# Fitting an antibody to an acidic, loop-built patch on an F5/8 type C domain

The target is an F5/8 type C domain-containing protein from Planctomycetota. Every structure and every outcome described here was computed from predicted models; none was measured at the bench.

Target sequence: MQHVTIDLGEEHEIYAVVLWHFHKQARVYFDVIVQVAKDKDFIDSVTVFNNDIDNSAGQGVGEDMHYVETNEGLLIDAKGVRGRYVRCYSNGNSANDLNHYIEVEVWGK

Starting antibody, heavy chain (HC) then light chain (LC): VH: QVQLQESGPGLVAPSQSLSITCTVSGFSLTDRFINWVRQPPGKGLEWLGMIESKGRTAYNSALKSRLSISKDNSKSQVFLKMNSLHTDDTARYYCARLKRTYLDYWGQGTTLTVSS VL: DIVLTQSPASLSASVGETVTITCRASGNLYYVLAWYQQKQGKSPQLLVYSASKLADGVPSRFSGSGSGTQYSLKINSLQPEDFGSYYCQHQLGESMTFGGGTKLEIK

Predicted starting complex, target first:
Amino acid sequence: MQHVTIDLGEEHEIYAVVLWHFHKQARVYFDVIVQVAKDKDFIDSVTVFNNDIDNSAGQGVGEDMHYVETNEGLLIDAKGVRGRYVRCYSNGNSANDLNHYIEVEVWGK
Amino acid sequence: QVQLQESGPGLVAPSQSLSITCTVSGFSLTDRFINWVRQPPGKGLEWLGMIESKGRTAYNSALKSRLSISKDNSKSQVFLKMNSLHTDDTARYYCARLKRTYLDYWGQGTTLTVSS
Amino acid sequence: DIVLTQSPASLSASVGETVTITCRASGNLYYVLAWYQQKQGKSPQLLVYSASKLADGVPSRFSGSGSGTQYSLKINSLQPEDFGSYYCQHQLGESMTFGGGTKLEIK
């Protein structure tokens, strides 16, 4: 289980997050969790995606389906959640245990 | 320790309904998905359906009209109901716990015989 | 829905031999393939997940491999306890499917 945190510098109304794992072939990524928070310690964070269906990361039981990630990444509807920090978790993929680096785009106002 | 145990009626007449109970221990049904799988005598495994941690269900499309899966989180029980039984529904019925995309723990199974 | 076709349907082999069982899919599985062993009269047990990863407690004489639409389970140096049936399985989204099974008999 690994994660990265993106500081947007100030609060934004976030309507989309797009993430990529760097890979040459499409595969399924496991325990992908994306959280938005106003605070750097993620107090009162909002989860906008979670496919960790057995709560292995301790971040809550995921309700999102497993997905095949292509070079187009994963598009997440963040529904206008307000926040400054975006945190992305991953825990391996269907081919191996490597997460590869995550590229993240945040779309908002 | 993780355990799953099925219990059911054993013998049922055609056209009647089946109800099988899966009792789990060592984990919470609010944290895990449970699948139902059956195996006719001398034949392979057939997935029937699953129930997710929050109670959503999915079913084998060929059997969907006859199946219902529900659970009681407080009793650690998952229920499989099947209507309009035929003799070819005779099988051993298993419940099994999902981890990511595979079944890591299985019950011992319970045999259902559908016969006049 | 993905269809899994196992081959052979049955095979006989002697203790100490190496055997390979194959699982062919109607579409790309993206390494999402598990193998189960079922001894006679017992429940299935997980052997391999994610195409090549051994479940806890599984002897190293078992190995899984493959990609795309073709996957294999290899058993080196067969032991008497390896007798039984083997099933491949795939799940992605809301449906799960099993191969038809391979019955392994020890001579």

The site is made of loops, and it poses a mixed chemical problem. Acidic residues (D31, D54, E63, D97) call for positive charge, yet they sit among greasy ones (V28, F30, I53, V68) and polar ones (Q25, N91, S94). The starting antibody met the acids with HC R32, K54 and R100 and LC K53. HC F33 and L98 covered I53, while LC Y30, Y31, V32 and L92 lay over the other side of the patch. Each candidate below is compared with the parent, the best design so far.

1. The first candidate carried HC T30Y and LC V32H. Predicted affinity was far lower, so the parent stayed. HC T30 had only grazed target V61, while LC V32 packed against target V28. With the mutations, neither new side chain could be placed with confidence. Trading a greasy side chain for a more polar one beside V28 may have hurt, but the pair was tested together.

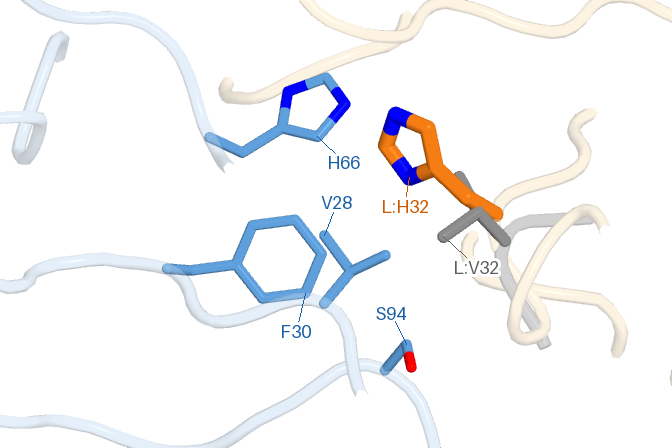
LC V32H near target V28, F30, H66 and S94, with the old side chain in gray, the new one in orange and the target in blue. Throughout, dashed lines are the polar contacts of just the one model drawn; the discussion ignores those that don't recur across predictions.

2. Next came HC F33Y plus HC R100A. This pair was predicted to be severely damaging, and the parent was kept. R100 had packed on target F30, formed a salt bridge with D31 and hydrogen-bonded to the backbone of N91; F33 had packed on I53. The model gave no reliable placement for either replacement. Alanine has no charge to offer D31, a likely part of the loss.

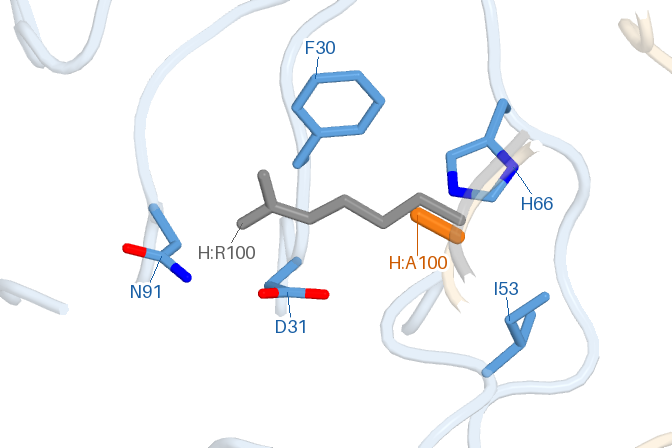
HC R100A beside target F30, D31, I53, H66 and N91.

3. HC R32K and HC K54R were then combined. The predicted effect was close to neutral, and the parent was not replaced. K32 still packed on target D54, and R54 still packed on E63 and kept its salt bridge. Each swap preserved the positive charge, which probably explains why so little changed.

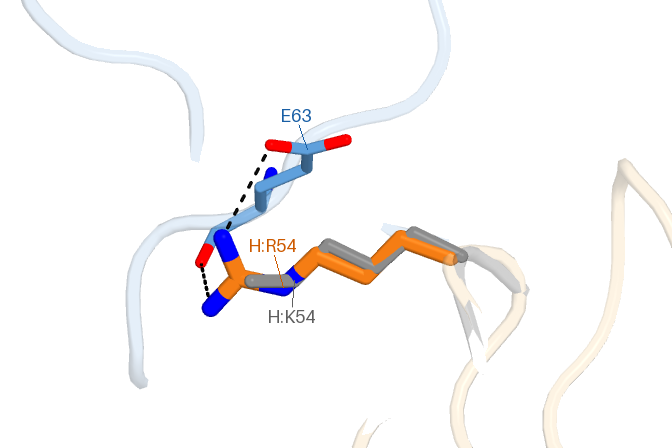
HC K54R facing target E63.

4. The fourth candidate joined HC F33Y to LC Y31W. It came out ahead in the prediction and became the new parent. Y33 still packed on target I53 and added a hydrogen bond to the backbone of G62. W31 gave up a hydrogen bond to Q25 but packed on Q25, R27, S94 and A95, a wider reach that suits its larger aromatic ring. HC K99 also gained a salt bridge with D54. The two gains can't be separated, but F33Y's presence here suggests that R100A did most of the harm in the second candidate.

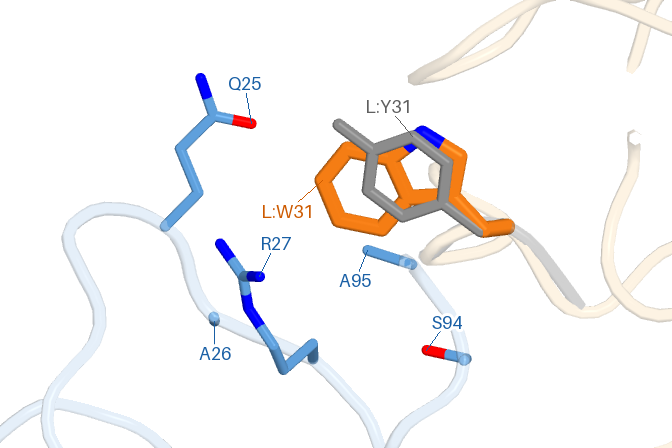
LC Y31W over target Q25, A26, R27, S94 and A95.

5. HC Y33K, HC R100K and LC G93D were introduced together. The candidate came out behind in the prediction, so the parent stood. K33 still packed on target I53 but lost the bond to G62's backbone. K100 kept its packing on F30 and reached both D31 and D54, yet the side-chain bond to N91's backbone was gone. The K99 salt bridge with D54 disappeared too, and D93 merely brushed M65, as G93 had. Lysine kept the charge at position 100 but not all of arginine's hydrogen bonding, a plausible contributor.

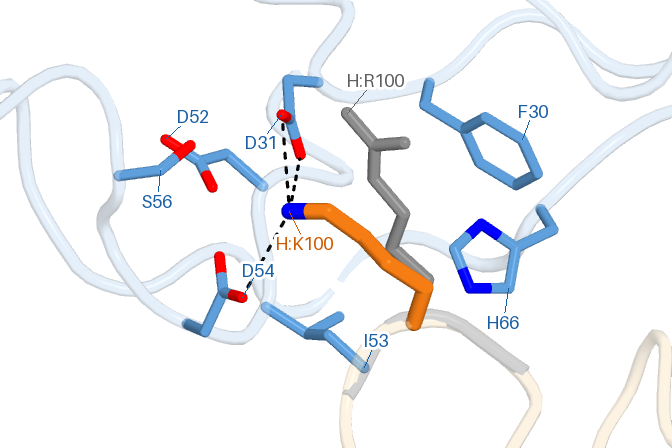
HC R100K among target F30, D31, D52, I53, D54, S56 and H66.

6. This candidate paired LC Y30S with LC S50Y. It was predicted to diminish binding greatly, and the parent was retained. Y30 had packed on target A26, R27 and V68, with its backbone hydrogen-bonded to S94; S50 had made only slight contact with F30 and S94. Neither new residue settled into a dependable position. Serine is too small to replace tyrosine's broad packing, which probably mattered.

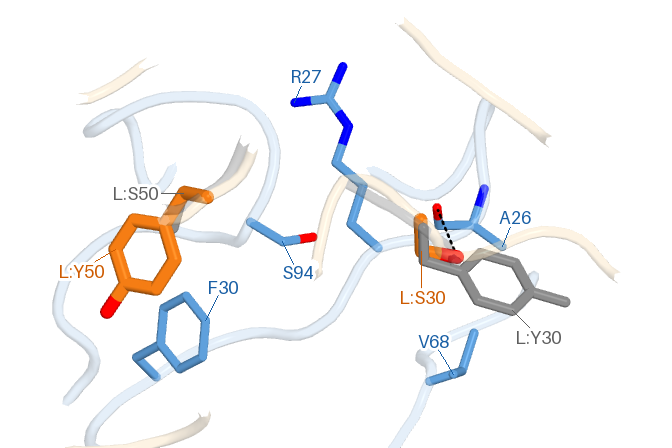
LC Y30S and LC S50Y near target A26, R27, F30, V68 and S94.

7. HC Y33L, LC Y30W and LC E94I made up the next candidate. Predicted affinity was lower, and the parent carried on. L33 packed on target I53 but could not form the side-chain bond to G62's backbone. W30 held A26, V68 and the backbone bond to S94 while losing its packing on R27. I94 touched M65 as lightly as E94 had, and HC K99 lost its bridge to D54. Losing the polar group at HC 33 may be part of the cause.

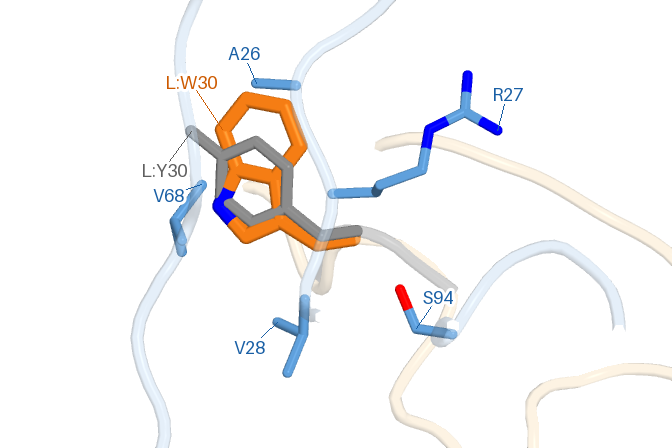
LC Y30W beside target A26, R27, V28, V68 and S94.

8. HC D31Y was combined with HC R32Y. The predicted effect was negative, leaving the parent in place. Y31 packed on target V61, where D31 had made only light contact. Y32 still packed on D54 but lost R32's salt bridge, and Y33's bond to G62's backbone went as well. An uncharged tyrosine cannot pair with D54 as arginine does, so the extra packing may not have repaid the loss.

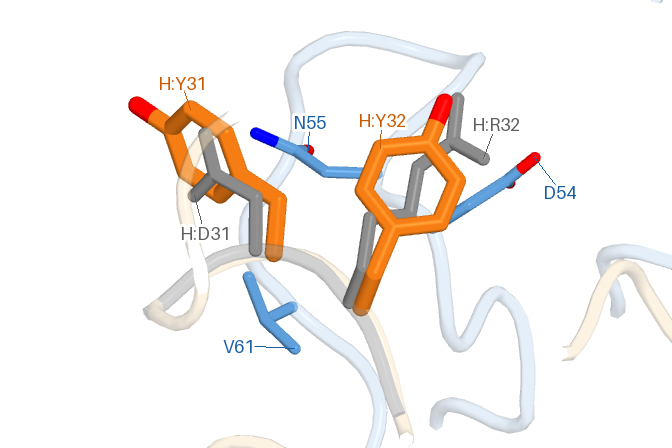
HC D31Y and HC R32Y near target D54, N55 and V61.

9. LC Y30I and LC S50K were tried as a pair. The candidate fell far behind in the prediction, and the parent was unchanged. Tyrosine's contacts with target A26, R27, V68 and S94 were replaced by an isoleucine the model could not place confidently, and K50 was equally uncertain. Isoleucine is greasy but lacks an aromatic ring, which may be what position 30 needs.

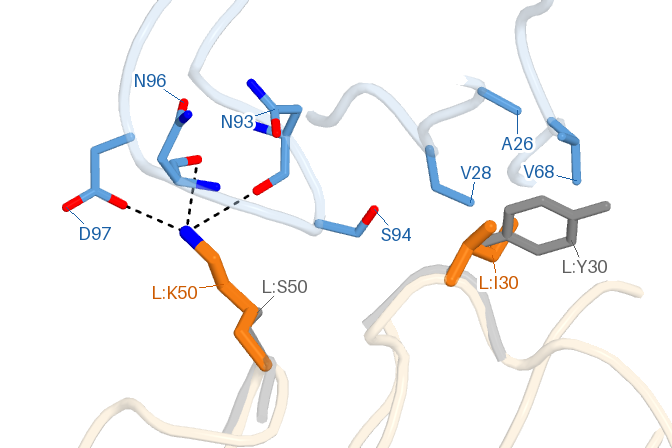
LC Y30I and LC S50K near target A26, V28, V68, N93, S94, N96 and D97.

10. HC R32D came with LC W31Y. Together they were predicted to be highly damaging, so the parent remained. R32 had packed on target D54 and bridged to it; W31 had packed on Q25, R27, S94 and A95. Both placements became unreliable. Since Y31 had been workable in the starting antibody, the stronger suspect is R32D, which sets one negative charge against another.

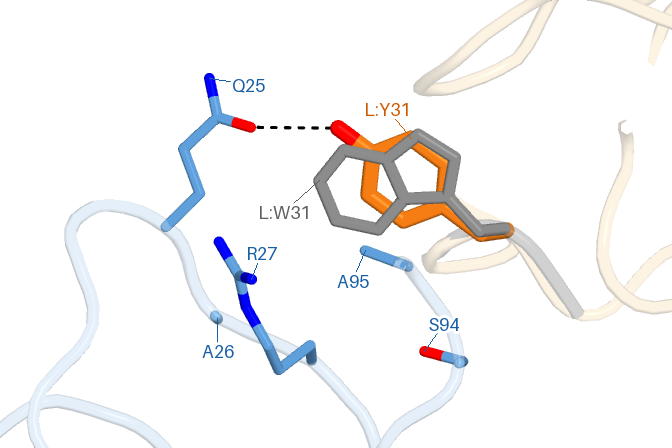
LC W31Y near target Q25, A26, R27, S94 and A95.

11. LC W31G and LC L92P followed. Predicted binding dropped sharply, and the parent was kept. W31's broad packing and L92's contact with target V28 and H66 gave way to two residues without a trustworthy pose. Glycine has no side chain with which to replace tryptophan's, a probable factor, though L92P could also have contributed.

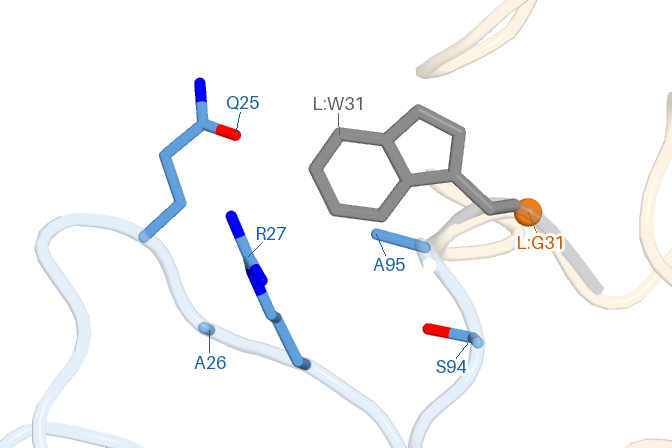
LC W31G near target Q25, A26, R27, S94 and A95.

12. HC T30V and HC S53R formed this candidate. It was predicted to be disadvantageous, and the parent held its place. V30 grazed target V61 just as T30 had. R53 actually gained packing on V61 and a salt bridge with E63, while HC K99 lost its bridge to D54. These contacts don't clearly explain the result; a new salt bridge is no guarantee of a better prediction.

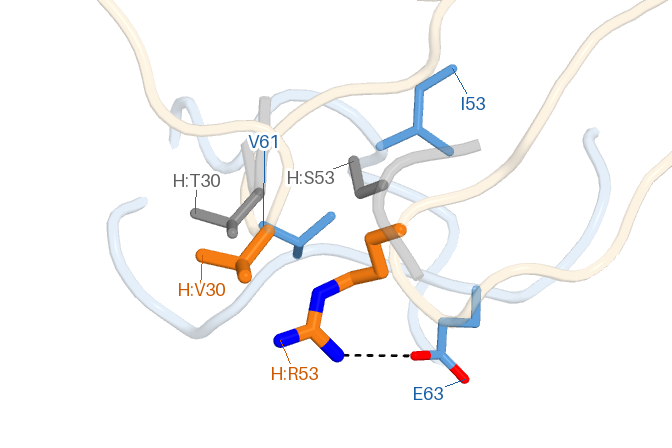
HC S53R and HC T30V near target I53, V61 and E63.

13. Three heavy-chain mutations arrived at once: D31Y, K54E and L98D. The prediction was far worse, and the parent survived. K54 had bridged to target E63, and L98 had packed on I53. None of the three new side chains had a convincing placement. E54 would bring like charge to E63, and D98 would put charge beside greasy I53; either could account for the damage.

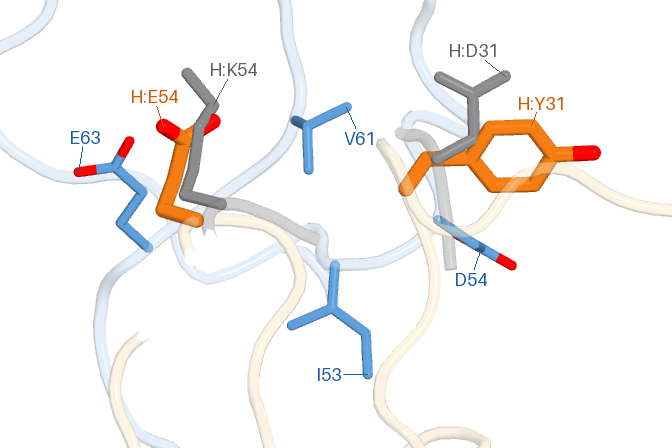
HC D31Y and HC K54E near target I53, D54, V61 and E63.

14. HC E52R was joined by LC S50T. The pair was predicted to boost binding, and it became the new parent. E52 had made no steady contact, whereas R52 packed on target M65 and hydrogen-bonded to the backbone of E63. T50 packed on S94, and HC S53 gained a hydrogen bond to E63. Two contacts were lost: HC K99's bridge to D54 and HC R100's backbone bond to H66. Replacing an acid with a base near E63 is a reasonable explanation, though S50T may have helped.

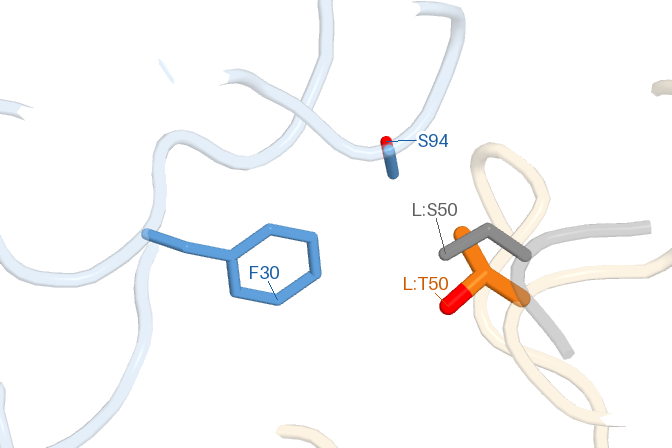
LC S50T near target F30 and S94.

15. The last candidate combined HC K54S, LC Q91G and LC E94T. Predicted affinity was higher, and it replaced the parent. S54 exchanged lysine's packing on target E63 for a hydrogen bond, while HC R56 gained a salt bridge with E63. LC L92 formed a backbone-to-backbone bond with H66 but lost its packing on V28. T94 touched M65 more lightly than E94 had, and position 91 made no steady contact before or after. HC R52 and S53 lost their earlier hydrogen bonds to E63. The rearrangement around E63 may have helped, but the three mutations can't be ranked.

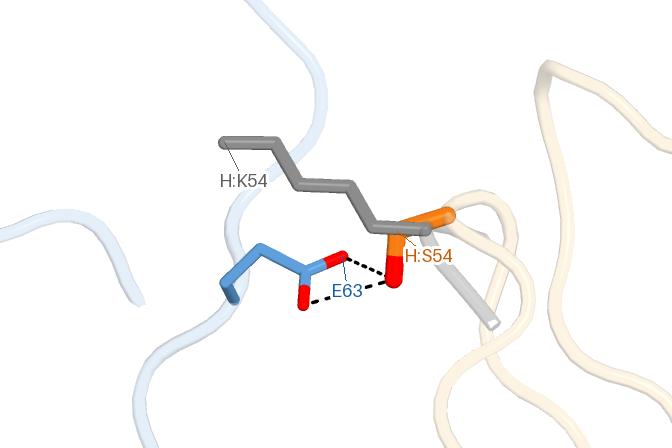
HC K54S facing target E63.

This fifteenth candidate is the overall best, predicted to be far better than the starting antibody, with moderate confidence in its modelled interface. It carries HC F33Y, E52R and K54S, and LC Y31W, S50T, Q91G and E94T.

Final antibody, heavy chain then light chain: VH: QVQLQESGPGLVAPSQSLSITCTVSGFSLTDRYINWVRQPPGKGLEWLGMIRSSGRTAYNSALKSRLSISKDNSKSQVFLKMNSLHTDDTARYYCARLKRTYLDYWGQGTTLTVSS VL: DIVLTQSPASLSASVGETVTITCRASGNLYWVLAWYQQKQGKSPQLLVYTASKLADGVPSRFSGSGSGTQYSLKINSLQPEDFGSYYCQHGLGTSMTFGGGTKLEIK

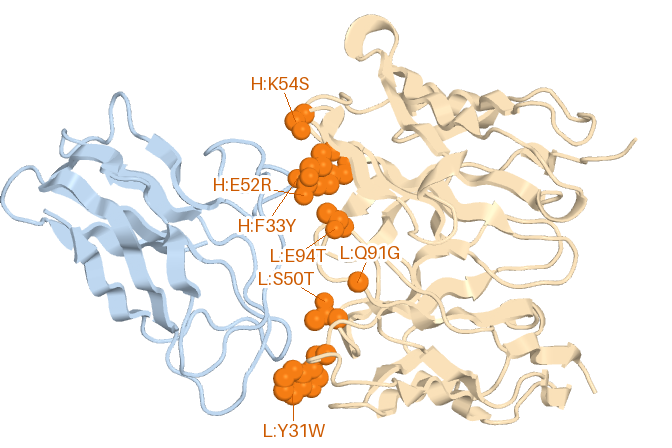
The whole final complex, with the target in pale blue, the antibody in pale orange and the side chains that differ from the start as orange spheres.

What does this target want from a binder? The predictions favor positive charge opposite its acids: HC R100 at D31, HC R32 at D54, HC R52 and R56 at E63, and LC K53 at D97. At HC 100, arginine looks preferable to lysine or alanine. HC 32 seems to accept lysine, while tyrosine and aspartate appeared only in weaker candidates. HC 54 is more flexible: lysine, arginine and serine all look workable, but glutamate is a poor bet.

Around I53, the predictions favor HC Y33, which adds a polar bond to its packing, and a greasy HC L98. On the light chain they favor large aromatics at 30 and 31, with tyrosine at the first and tryptophan at the second, alongside the greasy V32 and L92. A small residue, serine or threonine, seems to suit LC 50.

The main things to avoid are acids facing D54 or E63 and small replacements for the light-chain aromatics. Because every candidate combined mutations, these are leanings to test one at a time, not settled rules.